The surface covered by this nanobody lay across a short strand and adjoining helices of its target, a RelE/StbE family addiction module toxin from Parabacteroides. It mixed hydrophobic side chains with glutamines and charged residues.

Target sequence: MVEIAYRLIWSRPAQKELKAIALYYKKEVSLRVAQSIIEAIQAEARRLIHMPFIGQIEPSLADDPHEYRYLISGHYKIVYHIKKDKIRINNIFDCRQDPDKLKHAIR

Starting nanobody sequence: QLQLQESGPGLVKPSETLSLTCTVSGGSIDDFNYLQSWIRQPPGKGLEWIGHIYFVVLIKYNPSLKNRVTISVDTSKNQFSLKLSSVTAADTAVYYCARADYYTGKIDSRGQGTLVTVSS

Structure prediction before any mutation:
């Protein structure tokens, strides 16, 4: 059986959020810590290429036609959905933030 | 249409630093689905990967060049750069900048290439 590889794509909002995380830690801690955090987020996201359904269903978006799922890396929530052979990373949120902000950010 | 163009001196003296810039047009280097790479081809030889940078924080270099190479990005100019220090005749090559898919490494676009000759 041939394993299907999904194409993983970061949306513009998720890219902005990832960049903000990188710049925050680079400035406030160090480049090394920023690298480590970004690598951890990317390592979690990379797992989706071969295992797209490992994320839990996002309860706050259960009524949306897209089946949004999430992964956790540290205190960051990586929200994504699957369409055909593509995985779209929609947003990255700090888990300590108000969950209602996700509903207004998702596109 | 996305285009990459290499620029920099074509002649570099031994022991000096080779410096090249890649200018990207028709697309953004700030797109996190892609990484920016430098590749070279010495005369009569195959392509050799020099390194790549993903944004400003994730950098990877060919281990054989690691101690002499620096790759950097300037997002305001939509440019990324290569510096290779302490060059010798072995560093004479056609240098290419390229854009690749971050997850697969597959080349999406490549510049025309620029010959850099290391000679007295």
């Amino acid at each position: 059986m041939v394993e299907i590889a999904y194409r993983l794509i970061w949306s513009r909002p998720a890219q902005k959020e990832l960049k903000a995380i990188a710049l925050y830690y680079k400035k406030e801690v160090s480049l090394r810590v920023a690298q480590s955090i970004i690598e951890a987020i990317q390592a979690e996201a990379r797992r989706l290429i071969h295992m797209p359904f490992i994320g839990q269903i996002e309860p706050s978006l259960a009524d949306d036609p897209h089946e949004y799922r999430y992964l956790i890396s540290g205190h960051y929530k990586i929200v994504y959905h699957i369409k055909k052979d593509k995985i779209r990373i929609n947003n990255i949120f700090d888990c300590r933030q108000d969950p209602d902000k996700l509903k207004h950010a998702i596109r | 249409q996305l285009q990459l163009q290499e620029s920099g001196p074509g002649l570099v003296k031994p022991s000096e630093t080779l410096s090249l810039t890649c200018t990207v047009s028709g697309g953004s280097i700030d797109d996190f689905n892609y990484l920016q790479s430098w590749i070279r081809q010495p005369p009569g030889k195959g392509l050799e990967w020099i390194g790549h940078i993903y944004f400003v924080v994730l950098i990877k270099y060919n281990p054989s060049l690691k101690n002499r190479v620096t790759i950097s990005v300037d997002t305001s100019k939509n440019q990324f750069s290569l510096k290779l220090s302490s060059v010798t005749a072995a560093d004479t090559a056609v240098y290419y900048c390229a854009r690749a898919d971050y997850y697969t490494g597959k080349i999406d676009s490549r510049g025309q290439g620029t010959l850099v000759t290391v000679s007295s």

All structures and binding outcomes here were computed predictions, with no affinity measurement behind them. Residues are numbered sequentially along each chain, rather than by an antibody scheme.

In the starting model, the binder's CDR1 met target Ile9, Trp10, Gln15, Leu18 and Lys19. CDR2 ran along the target's helices from Lys19 to Gln42, and CDR3 reached target Leu8, Trp10, Gln42, Arg46 and Ile49. This design served as the first lead, and each variant was made from the current lead and compared with it.

Round 1 put valine in place of Phe32 in CDR1, and the modelled interface improved. The phenylalanine had rested against target Gln15, Leu18 and Lys19, with a backbone hydrogen bond to Gln15. Valine touched Trp10 and Gln15, while binder Phe55 gained contact with target Leu18. The smaller side chain may have let the two loops share this surface more comfortably, although binder Asp31 and Asn33 lost hydrogen bonds. Val32 was carried forward.

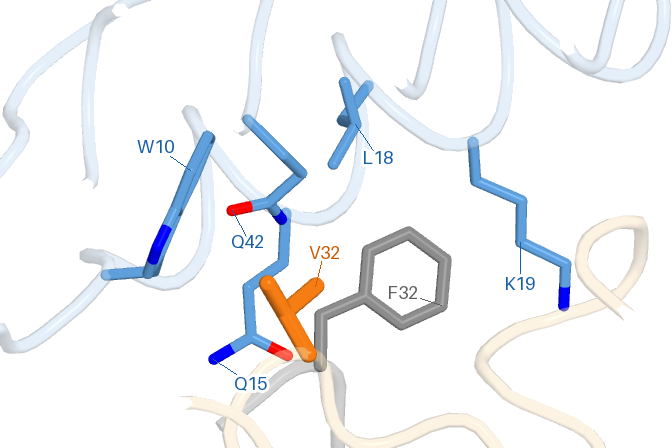
Valine in place of Phe32 near target Trp10, Gln15, Leu18 and Lys19, with the old side chain gray, the new one orange and target residues blue. Only one of the repeated predictions is pictured each time, with dashes for its possible hydrogen bonds; the discussion ignores those that don't recur across predictions.

Round 2 tried asparagine in place of Phe55 in CDR2, leaving predicted binding essentially unchanged. The ring had touched target Leu18 and Lys19, whereas asparagine reached only Leu18. Binder Asn33 regained its hydrogen bond to the backbone of target Trp10, which may have offset the lost packing. The current lead kept Phe55.

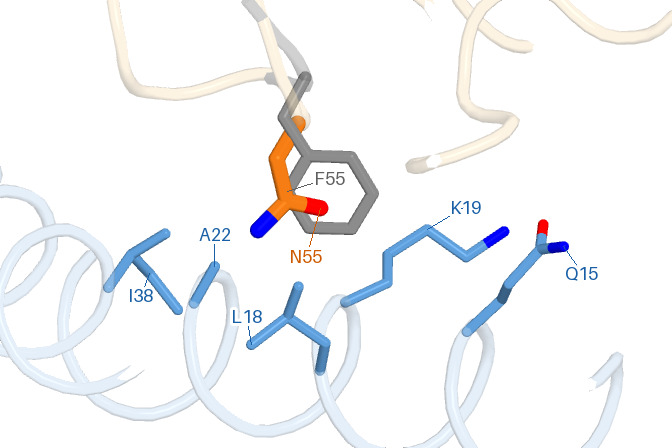
Asparagine in place of Phe55, with target Leu18, Lys19, Ala22 and Ile38.

With isoleucine in place of Val32, round 3 gave a comparable predicted binder. Both branched side chains lay against target Trp10 and Gln15, and the extra carbon found no new partner. Val32 stayed.

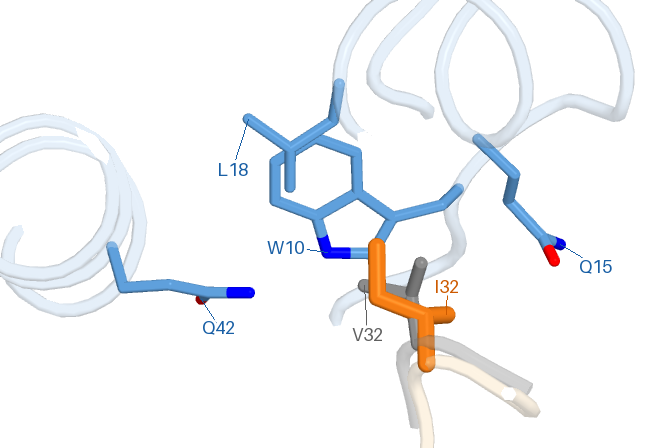
Isoleucine in place of Val32, with target Trp10, Gln15, Leu18 and Gln42.

In round 4, aspartate in place of Tyr34 made no appreciable difference to predicted binding. Neither residue held a steady contact with the target, which probably explained why this CDR1 position tolerated such different chemistry. In CDR3, Tyr102 gained contact with target Arg46, while Tyr103 lost touch with target Ile49. The substitution was not kept.

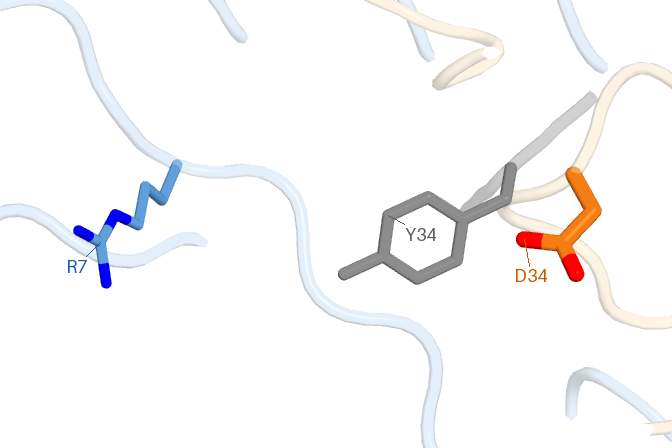
Aspartate in place of Tyr34, shown with target Arg7.

Round 5 combined alanine in place of Tyr34 with glutamate in place of Val56, and predicted binding was about the same. Position 34 still made no steady contact. In CDR2, Val56 had only grazed target Ala22, Leu23 and Lys26, whereas glutamate formed a salt bridge with target Lys19. Meanwhile, binder Tyr54 lost its packing against target Gln42. Despite the new charge pair, the combination brought no net benefit and was set aside.

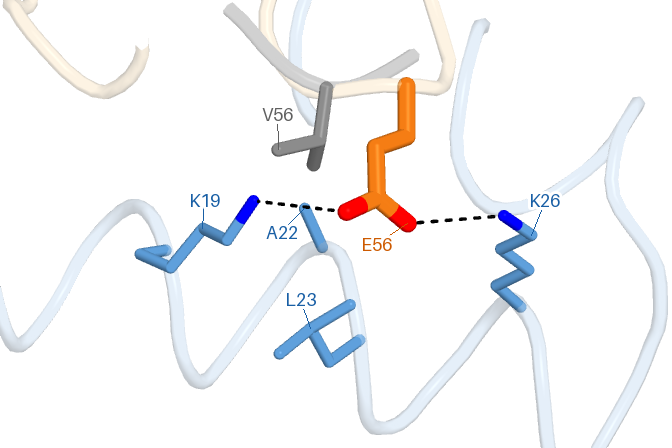
Glutamate in place of Val56, with target Lys19, Ala22, Leu23 and Lys26.

Round 6 put glutamate in place of Tyr103 in CDR3, and the modelled interface deteriorated. The tyrosine had nestled among target Leu8, Gln42, Arg46 and Ile49, hydrogen bonding to Trp10 and Gln42 and, through its backbone, to Arg46. Glutamate engaged only Arg46, by packing and a salt bridge. Neither that nor a new contact between binder Val57 and target Lys26 appeared to replace a ring that spanned strand and helix. Tyr103 was retained.

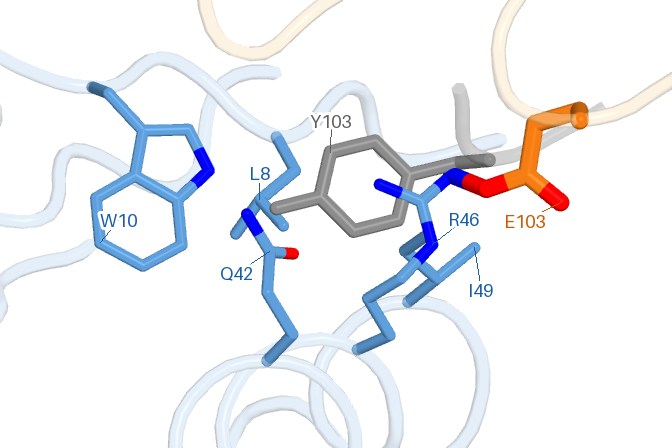
Glutamate in place of Tyr103, with target Leu8, Trp10, Gln42, Arg46 and Ile49.

Aspartate in place of Tyr103, in round 7, gave a poorer predicted binder. The shorter acid also formed a salt bridge with target Arg46 and gave up the tyrosine's packing and hydrogen bonds. Together, the two acids suggested that filling this site mattered more than matching the charge beside it. The current lead stood.

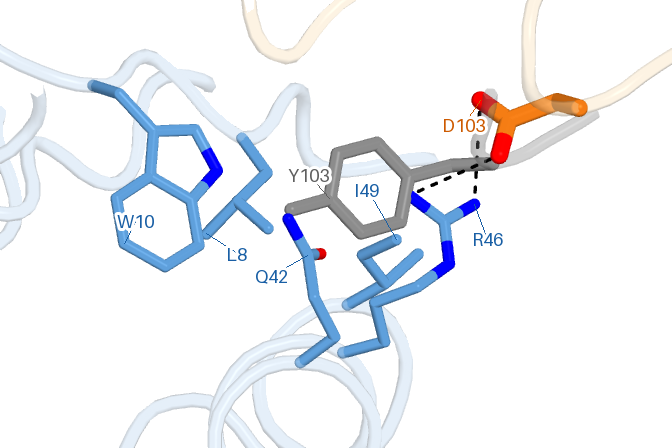
Aspartate in place of Tyr103, with target Leu8, Trp10, Gln42, Arg46 and Ile49.

Round 8 introduced glutamate in place of Tyr102, and predicted binding was sharply reduced. The tyrosine had leaned on target Gln42, but glutamate paired with target Arg46. Its binder neighbour Tyr103 lost contact with target Leu8, along with the hydrogen bonds to Trp10 and Gln42. The new salt bridge may have drawn CDR3 out of position, so that the cost spread beyond the substituted residue. Tyr102 stayed.

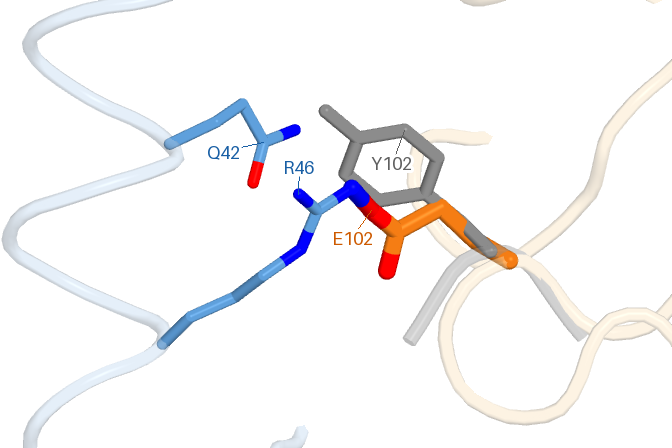
Glutamate in place of Tyr102, beside target Gln42 and Arg46.

Round 9 paired glutamine in place of Val32 with histidine in place of Tyr102, and the modelled interface deteriorated. Glutamine kept the valine's contact with target Gln15 but not with Trp10. Histidine still lay against target Gln42 and added a hydrogen bond to Arg46, while binder Tyr103 lost its backbone bond to that arginine. Hydrogen bonds regained by binder Asp31 and Asn33 apparently did not compensate. The loss could not be assigned to either substitution alone, and neither was kept.

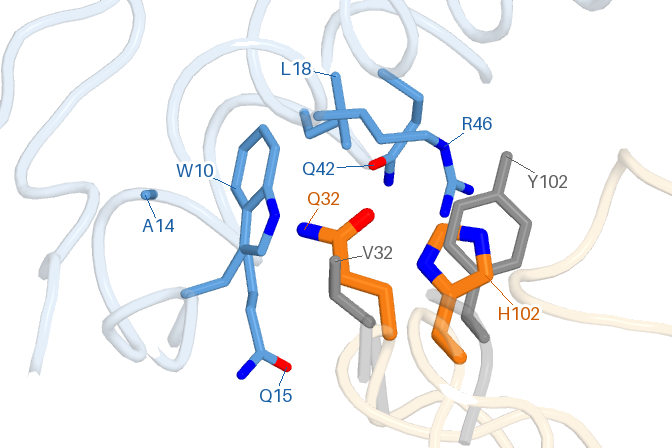
Glutamine in place of Val32 and histidine in place of Tyr102, with target Trp10, Gln15, Gln42 and Arg46.

In round 10, tryptophan in place of Val57 in CDR2 produced a better predicted binder. Valine had touched target Ala22, Leu31 and Ile38. The indole covered Ala22, Lys26, Leu31 and Gln35, and the backbone hydrogen bond to Gln35 survived. CDR1 also gained hydrogen bonds, from Asp30 to target Lys19 and from Asp31 and Val32 to target Gln15. The benefit could have come from broader coverage, a better seated CDR1, or both. Trp57 joined Val32 in the current lead.

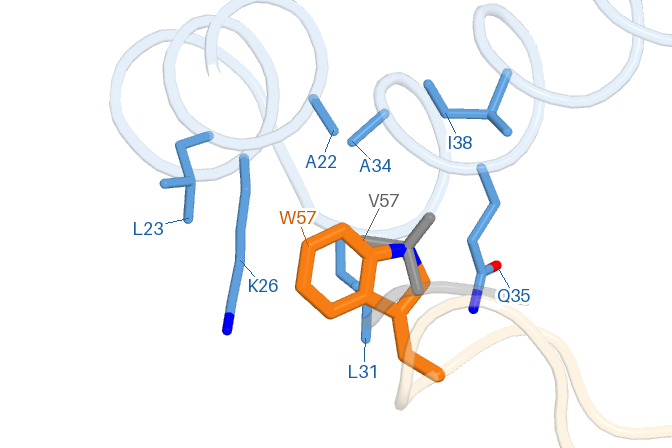
Tryptophan in place of Val57, with target Ala22, Lys26, Leu31, Gln35 and Ile38.

Round 11 tested tyrosine in place of Asn33, and predicted binding held level. Both residues lay against target Ile9 and Trp10 and hydrogen bonded to the Trp10 backbone. Elsewhere, binder Val56 reached target Lys19 and binder Lys60 formed a salt bridge with target Glu39, but binder Asp30 and Asp31 lost contacts. These shifts seemed to cancel, and Asn33 remained.

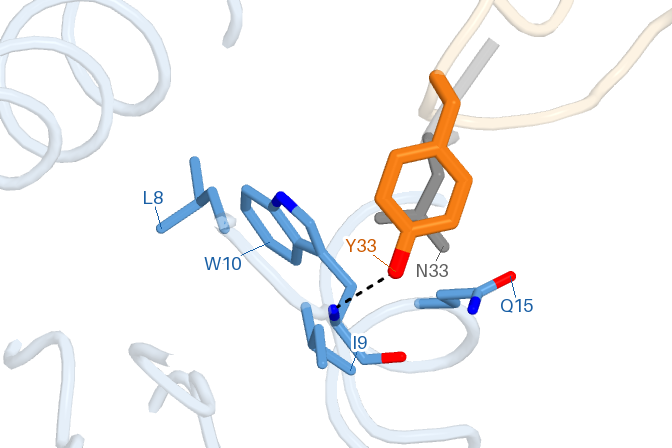
Tyrosine in place of Asn33, with target Leu8, Ile9, Trp10 and Gln15.

Round 12 put glutamate in place of Tyr103, this time in the lead carrying Trp57, and gave a far poorer predicted binder. The tyrosine had still engaged target Leu8, Trp10, Gln42, Arg46 and Ile49. The variant could not be placed reliably on the target, so no contacts could be read for glutamate. The result agreed with the earlier acidic substitutions here, and Tyr103 stayed.

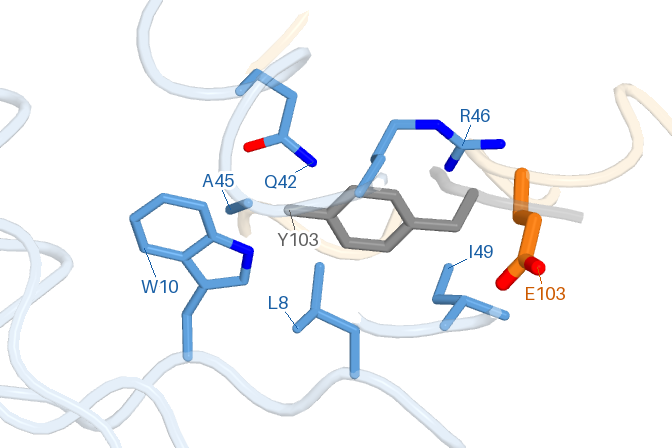
Glutamate in place of Tyr103, with target Leu8, Trp10, Gln42, Ala45, Arg46 and Ile49.

Round 13 brought threonine in place of Asp30 together with leucine in place of Val56, and predicted binding was improved. Aspartate had held target Lys19 through a salt bridge, packing and a backbone hydrogen bond, while threonine merely brushed target Gln15. Leucine reached target Leu23, where valine had lacked a steady partner. Binder Tyr103 gained packing against target Trp10, and binder Phe55 lost target Ala22. Added hydrophobic contact may have outweighed the lost salt bridge, but neither substitution was tested alone. Both were carried forward.

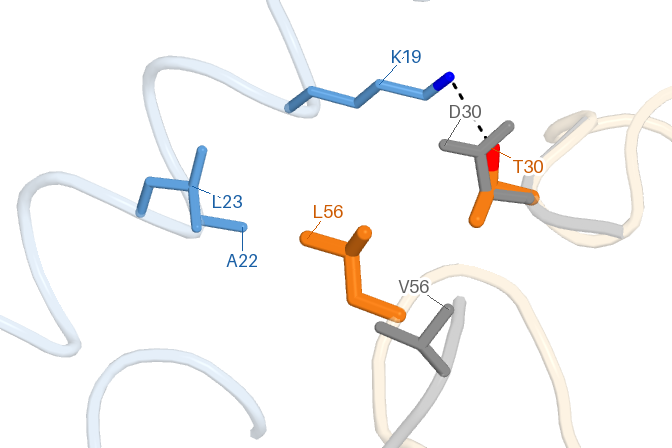
Threonine in place of Asp30 and leucine in place of Val56, with target Lys19, Ala22 and Leu23.

Isoleucine in place of Thr30 left predicted binding effectively unchanged in round 14. Where threonine had skimmed target Gln15, isoleucine settled against target Lys19, but binder Leu56 lost target Leu23. One nonpolar contact appeared to have been traded for another, and Thr30 was retained.

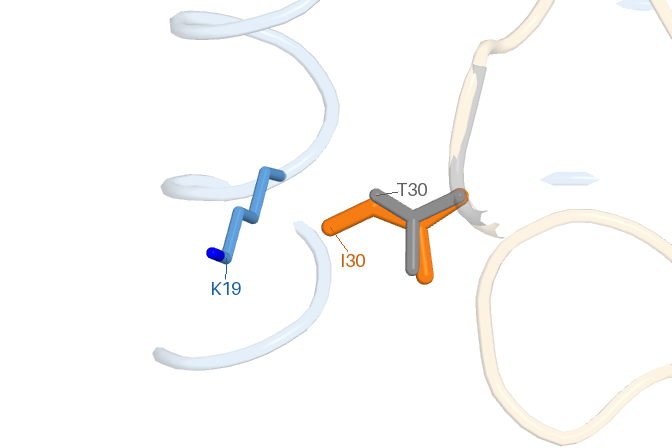
Isoleucine in place of Thr30, beside target Lys19.

Round 15 put glycine in place of Leu58, and the modelled interface deteriorated severely. Leucine had lain against target Gln35 and Ile38, whereas glycine made no lasting contact. Binder Phe55 also lost target Leu18 and Ile38, and binder Leu56 lost target Leu23. This suggested that the side chain at position 58 helped hold much of CDR2 against the helices. The current lead kept Leu58.

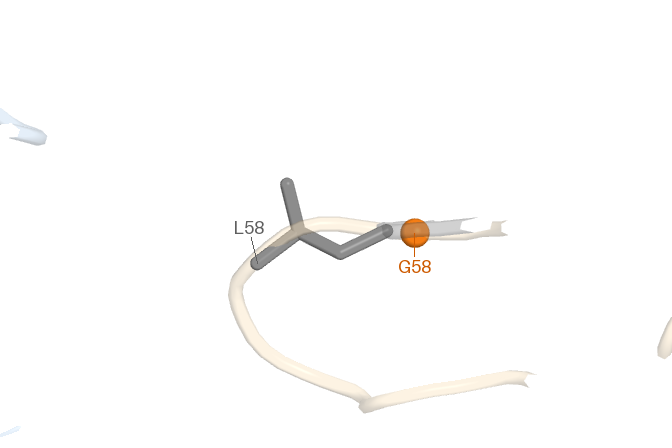
Glycine in place of Leu58, with the previous binder superimposed on the new pose.

With leucine in place of Phe55 in round 16, predicted binding was reduced. The ring had spanned target Leu18, Lys19 and Ile38, but leucine scarcely reached Ile38. Binder Leu56 and Trp57 both lost target Leu23, although CDR1 gained contacts with target Lys19. Lost packing was a plausible cause, yet asparagine had been tolerated here in an earlier lead, so an aromatic ring was not a general requirement. Side chain shape or the altered neighbours may have mattered. Phe55 stayed.

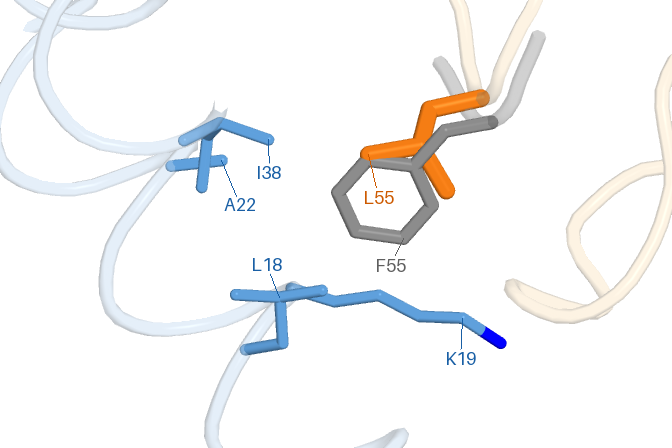
Leucine in place of Phe55, with target Leu18, Lys19, Ala22 and Ile38.

Round 17 put glycine in place of Trp57, and the modelled interface improved. Tryptophan had covered target Ala22, Leu23, Lys26, Leu31 and Gln35, while glycine made only glancing contact with Gln35. Binder Leu56 shifted from target Leu23 to Ala22, binder Thr30 and Val32 gained contacts with target Lys19, and binder Leu58 lost target Ile38. The contacts at position 57 did not explain the gain, though a small, flexible residue may have let its neighbours settle better. Gly57 was kept.

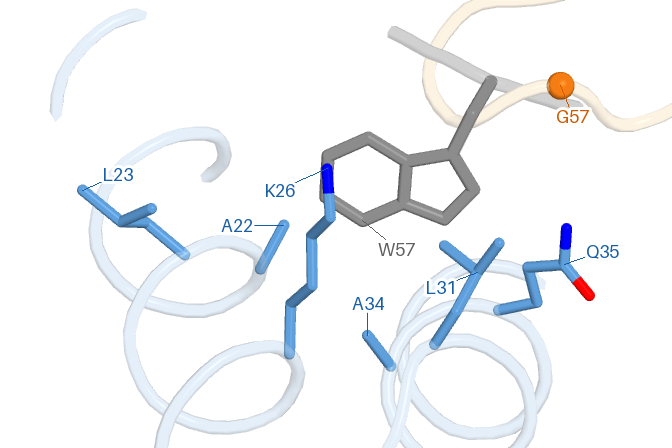
Glycine in place of Trp57, with target Ala22, Leu23, Lys26, Leu31 and Gln35.

The best design overall carried threonine in place of Asp30, valine in place of Phe32, leucine in place of Val56 and glycine in place of Val57. It was a far better predicted binder than the start, and its interface was modelled with confidence.

Final nanobody sequence: QLQLQESGPGLVKPSETLSLTCTVSGGSITDVNYLQSWIRQPPGKGLEWIGHIYFLGLIKYNPSLKNRVTISVDTSKNQFSLKLSSVTAADTAVYYCARADYYTGKIDSRGQGTLVTVSS

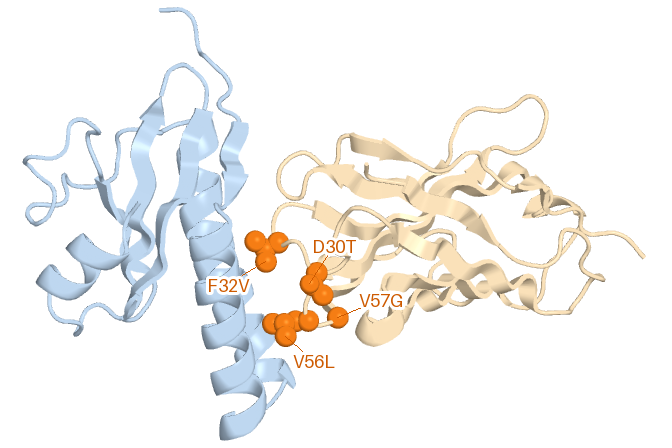
The whole final complex, with the target pale blue, the binder pale orange and the side chains that differ from the start as orange spheres.

Against this target, the predictions favored a pair of tyrosines in CDR3. Binder Tyr103 fitted among target Leu8, Gln42, Arg46 and Ile49 while hydrogen bonding to Trp10 and Gln42, and binder Tyr102 rested on Gln42 beside it. In CDR2, they favored hydrophobic side chains along the helices: Phe55 against target Leu18, Lys19 and Ile38, Leu56 among target Ala22, Leu31, Ala34, Gln35 and Ile38, and Leu58 against target Gln35 and Glu39. Position 57 followed no simple size rule, since tryptophan surpassed valine beside Val56, and glycine surpassed tryptophan beside Leu56.

In CDR1, the models favored a compact branched residue, valine or isoleucine, at position 32 against target Trp10 and Gln15, while binder positions 30, 33 and 34 accepted varied chemistry. The changes to avoid were removing the side chain of Leu58, putting leucine in place of Phe55, combining Gln32 with His102, and exchanging either CDR3 tyrosine for an acid, which reduced predicted binding even when a salt bridge formed with target Arg46.